Scientist: This site on a nucleotidyltransferase domain-containing protein from Bacillaceae combines an exposed strand edge, aromatic side chains and charges of both signs. How does a 66-residue minibinder cover the greasy parts while satisfying the polar ones?

The target is MSRHELRDHNLPKERDKLLQCILNDLTNDPDVLGIYLGGSLAKGNYDRYSDIDLHIIVSPESRNEFIRNKCVRPRKWGTVLFFEGHPSTPVIVSHFDCFVKVDTFYKEPGELTPLSLAVWIESTL

The starting binder is MSAEDEAEYAREILRPYVERGFQLFLRESGDETRVTIEPESGVSPEEAEEIKALILAHRDFLQSRR

Colleague: It pairs a strand with that edge and sets two helices alongside. All structures and binding changes here are computed from modelled interfaces, not measured. We compare each mutant with the baseline, the best design so far.

Scientist: Take V18Y, L24Q, I55Y and F61Y. Binder V18 touches target L81, L24 and I55 touch F82, and F61 touches R7 and F99. Does this mutant retain, exceed or fall short of the baseline's computed binding?

Colleague: It is predicted to fall far short, with no reliable placement on the target. Extra bulk and polarity may spoil the hydrophobic fit, but no single mutation can be blamed.

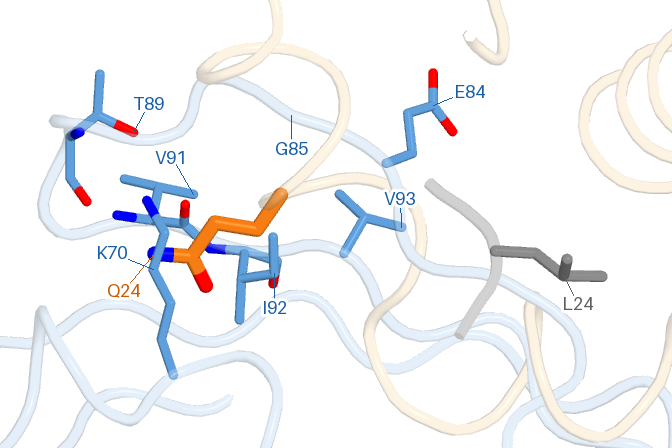
L24Q overlaid on the earlier design's pose near target E84, G85 and I92, with the old side chain gray, the new one orange and target residues blue. Throughout, dashed lines are the polar contacts of just the one model drawn; a bond that most other predictions lack is treated as absent in the text.

Scientist: Which way would E4R, F25E, L26E and E28L move modelled binding? E4 pairs with target R7, F25 rests against C71, F83 and I92, L26 covers F82 and E84, and E28 lies near E84.

Colleague: Sharply downward in the prediction, again without a trustworthy pose. Burying carboxylates against nonpolar side chains and an acid is plausibly costly.

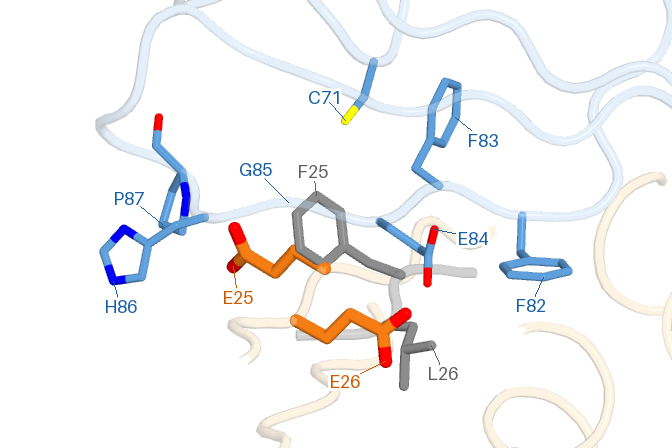
F25E and L26E with target F82, F83 and E84.

Scientist: I55 leans on target F82. What happens with I55V alone?

Colleague: Predicted binding stays level, so isoleucine remains. Valine still reaches F82, suggesting the extra carbon matters little.

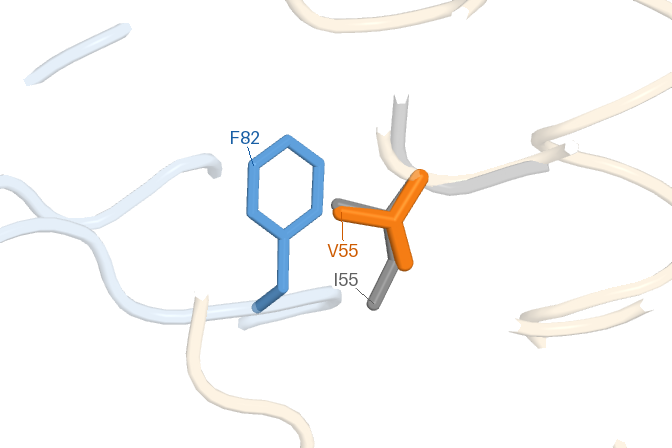
I55V beside target F82.

Scientist: R27 hydrogen-bonds to target H86 and lies against H86 and P87. Is predicted binding better or worse after R27E?

Colleague: Better, the model says, and this becomes the baseline. Glutamate keeps the hydrogen bond and may suit histidine better than a cation does. Elsewhere, binder R59 now reaches F82 and R65 bonds to the F99 backbone, which may contribute.

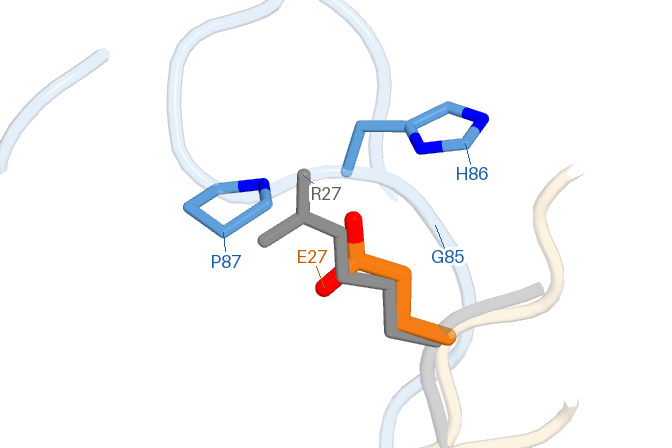
R27E beside target G85, H86 and P87.

Scientist: Going by predicted binding, is a mutant with R11N, L24W, F25Y and R65F worth synthesizing? R11 touches target L81, D97 and F99, L24 touches F82, F25 spans C71, F83, I92 and the G85–P87 loop, and R65 meets Y49 and F99.

Colleague: No, it is predicted to bind worse. Y25 keeps only C71 and F83, and F65 cannot supply arginine's hydrogen bond. Either loss might matter, though the four mutations are not separated.

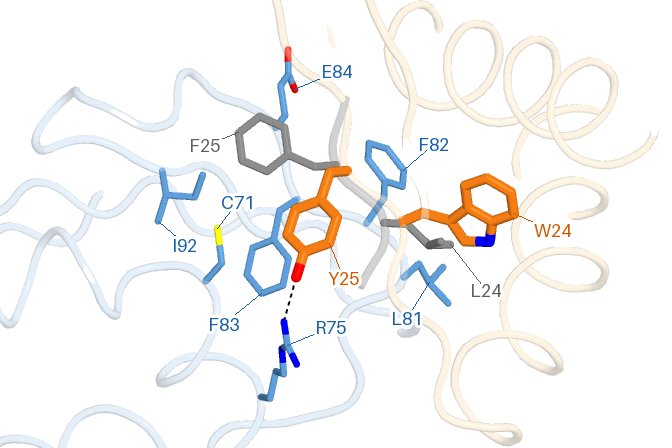
F25Y and L24W with target C71, F82, F83 and I92.

Scientist: H58 sits against target L81, F82 and F99. Does computed binding drop with H58F?

Colleague: No, it is expected to hold steady, and we keep histidine. Phenylalanine touches the same residues, so either flat ring seems adequate.

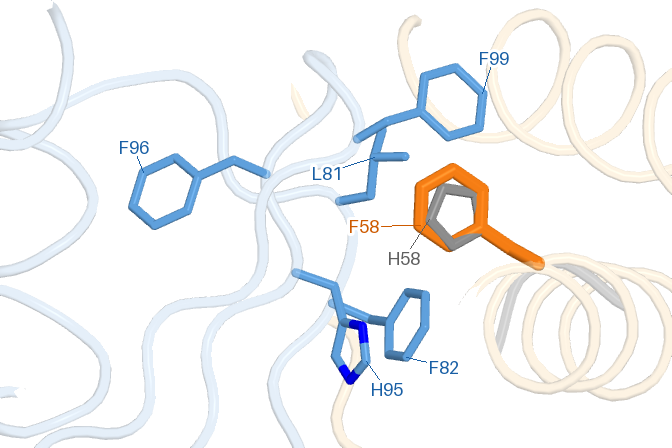
H58F among target L81, F82 and F99.

Scientist: E4 touches target H4 and forms a salt bridge with R7, close to the acidic D8. How does E4Q compare with the baseline?

Colleague: It retains the predicted binding without displacing the baseline. Q4 hydrogen-bonds to R7, and losing the attraction may be offset by relieving repulsion from D8.

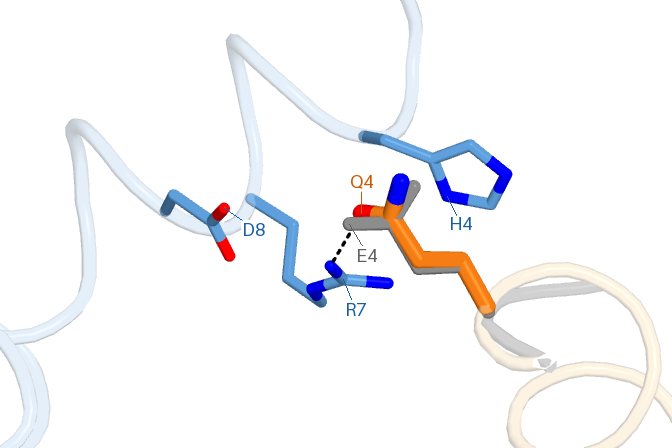
E4Q near target H4, R7 and D8.

Scientist: In what direction, if any, would E4A move it, replacing that same R7 partner?

Colleague: None; computed binding stays put, and E4 stays too. Alanine touches only H4, so the salt bridge apparently adds little overall.

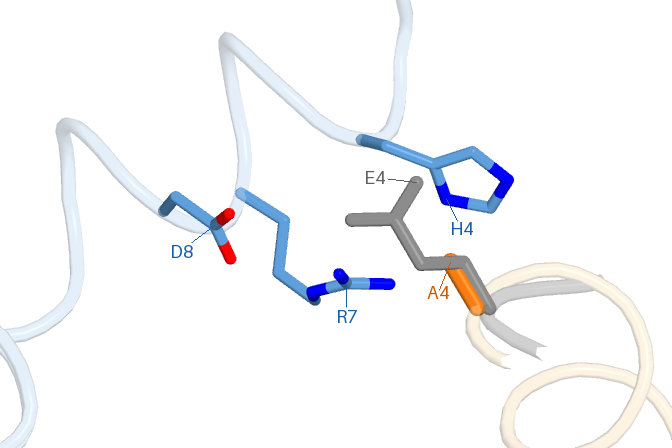
E4A near target H4, R7 and D8.

Scientist: What happens with S2M, E8Q, I55F and R65S? S2 grazes target H4, E8 pairs with R7 and touches H4 and F99, I55 touches F82, and R65 contacts Y49 and F99.

Colleague: Binding is expected to deteriorate greatly. M2 finds no stable partner, F55 still touches F82, Q8 keeps only F99, and S65 hardly reaches the target. Binder E4 and D5 also lose contacts, so the first helix may be loosening.

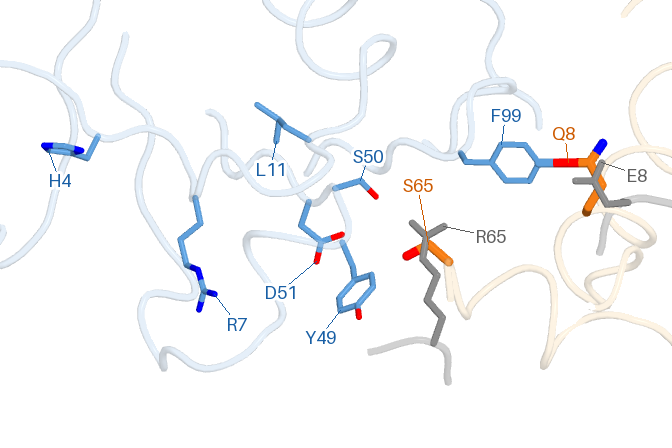
E8Q and R65S with target H4, R7, Y49 and F99.

Scientist: Better or worse after R65A alone? The arginine rests on target Y49 and bonds to the F99 backbone.

Colleague: Worse, according to the model. Alanine just brushes Y49 and loses the bond, suggesting this position needs reach, a hydrogen-bond donor, or both.

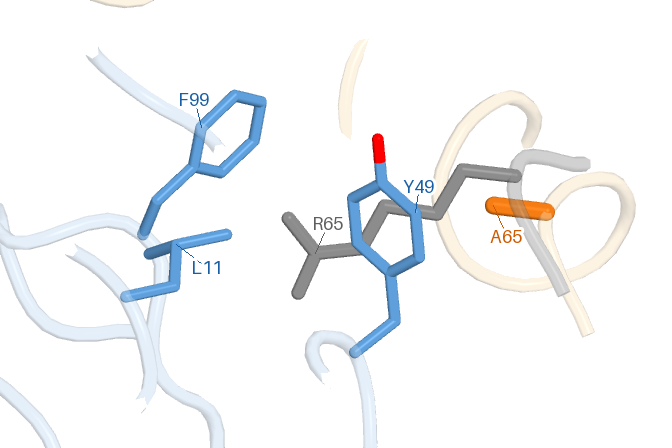
R65A near target Y49 and F99.

Scientist: Would F25M, L26Q, E28Q and R59I together be worth making? F25 covers the patch around target F83, L26 touches F82 and E84, E28 neighbors E84, and R59 lies on F82 while pairing with E84.

Colleague: No, weaker binding is predicted. M25 touches only F83, Q26 keeps only its backbone bonds, and I59 cannot form the salt bridge. Together these losses likely outweigh any relief from neutralizing E28.

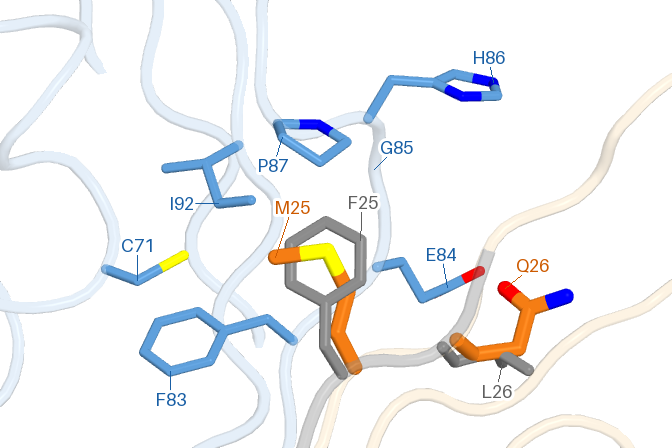
F25M and L26Q with target C71, F83, E84 and I92.

Scientist: Judge R65Y, again replacing the arginine that meets target Y49 and F99. Does modelled binding drop?

Colleague: Yes, it drops in the prediction. Tyrosine rests against Y49 and hydrogen-bonds to it, but misses the F99 backbone. Alongside the alanine result, that suggests arginine's particular bond matters more than bulk.

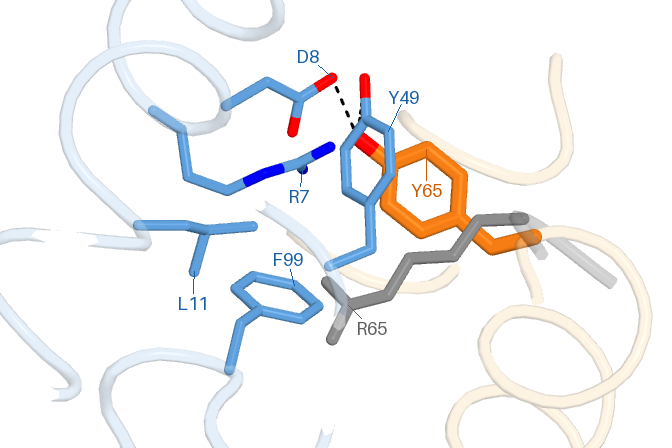
R65Y near target Y49 and F99.

Scientist: E8 pairs with target R7 and touches H4 and F99. Does E8H match, exceed or fall short of the baseline?

Colleague: Its modelled binding falls short. Histidine hydrogen-bonds to target R7 and D8, but both binder salt bridges to R7, from positions 8 and 4, disappear. Neutral bonds seem a poor substitute.

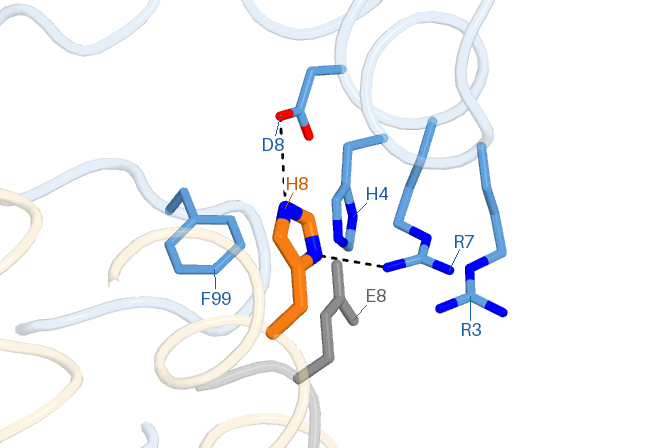
E8H with target H4, R7, D8 and F99.

Scientist: Which way does R59L move computed binding? R59 lies on target F82 and pairs with E84.

Colleague: Steeply downward, the model predicts. Leucine still touches F82 but offers E84 no countercharge. With binder E28 near that acid, the positive charge may be especially valuable.

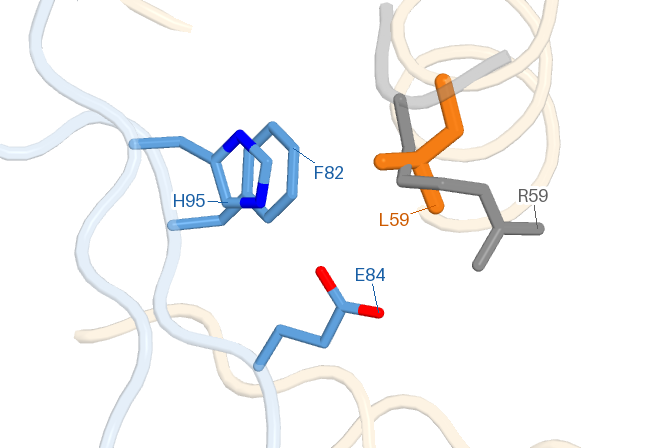
R59L near target F82, E84 and H95.

Scientist: What happens with D5F, F25A, L26F and E27I? D5 binds target R3 and H4, F25 covers the F83 patch, L26 touches F82 and E84, and E27 bonds to H86.

Colleague: Predicted binding deteriorates badly. F26 preserves leucine's contacts, but F5 has no steady partner, A25 touches only F83, and I27 loses the hydrogen bond. Binder R59 also leaves E84, so several losses probably add up.

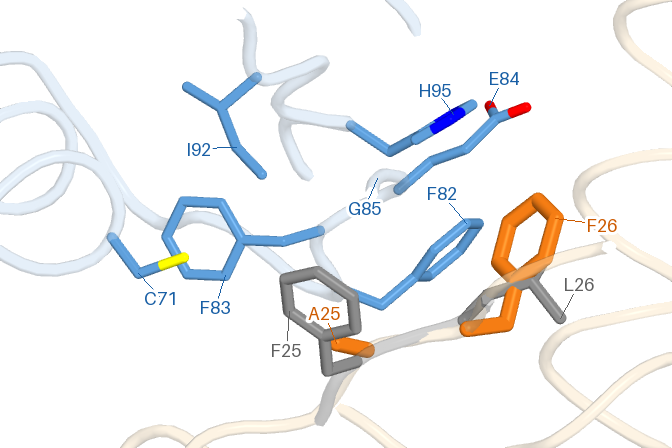
L26F and F25A with target F82, F83, E84 and I92.

Scientist: Better or worse with D5R, F25L, L26Q and E27Q, replacing those same partners of target R3, F83, F82 and H86?

Colleague: Much worse, the model indicates. R5 disengages, perhaps repelled by target R3. L25 misses C71 and I92, Q26 keeps only backbone bonds, and Q27 scarcely meets the loop. The individual costs are unresolved.

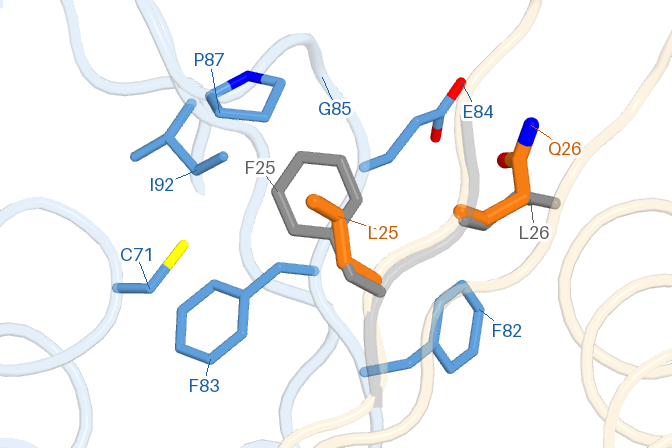
F25L and L26Q with target C71, F82, F83 and I92.

Scientist: Is a mutant with E4D, L24F, L62M and Q63R worth synthesizing? E4 pairs with target R7, L24 touches F82, L62 touches F99, and Q63 has no steady contact.

Colleague: Yes, likely: predicted binding improves, and all four carry forward. D4 and F24 keep the old contacts, M62 adds target H95, and R63 gives E84 another salt bridge. The new contacts could explain the gain, though none is tested alone.

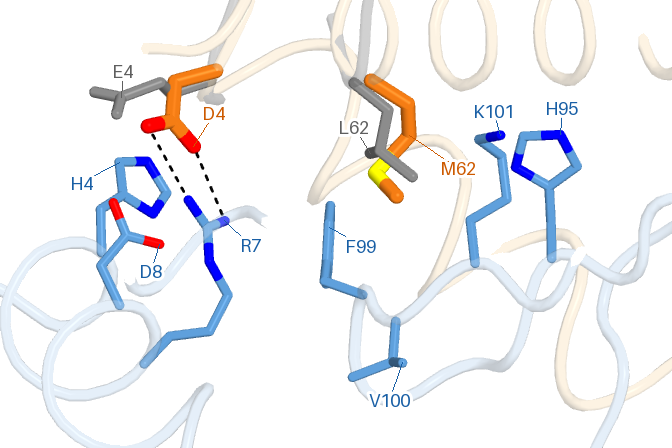
E4D and L62M with target H4, R7, H95 and F99.

Scientist: Which design is best overall?

Colleague: That one, which also carries R27E and is predicted to bind far better than the start. Its sequence is MSADDEAEYAREILRPYVERGFQFFLEESGDETRVTIEPESGVSPEEAEEIKALILAHRDFMRSRR

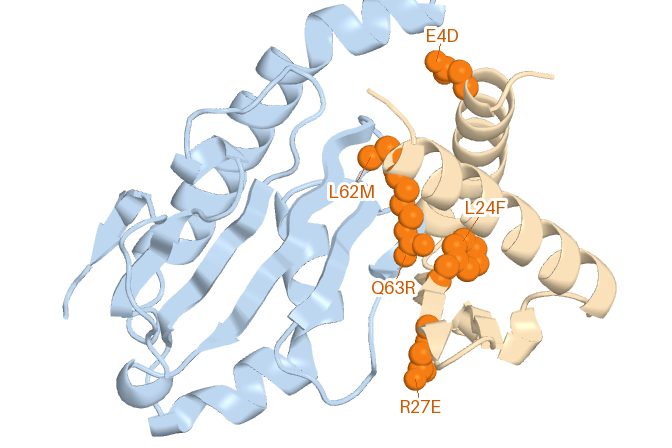
The final complex, target pale blue and binder pale orange, with side chains that differ from the start as orange spheres.

Scientist: So what does this target want?

Colleague: The predictions favor a binder strand whose positions 24 and 26 pair with the backbone of target F83 and G85 while covering F82 with hydrophobic side chains. F25 spreads across C71, F83 and I92. Every mutant replacing it fares worse, though always with other mutations present.

Around that core, they favor arginine at 59, and possibly 63, facing target E84, glutamate at 27 for H86 and at 8 for R7, and arginine at 65 for the F99 backbone. Positions 4, 55 and 58 tolerate the single changes tried. The predictions disfavor making the strand's hydrophobic residues polar, or trading the charges at 8, 59 and 65 for neutral side chains, even ones that still touch the target.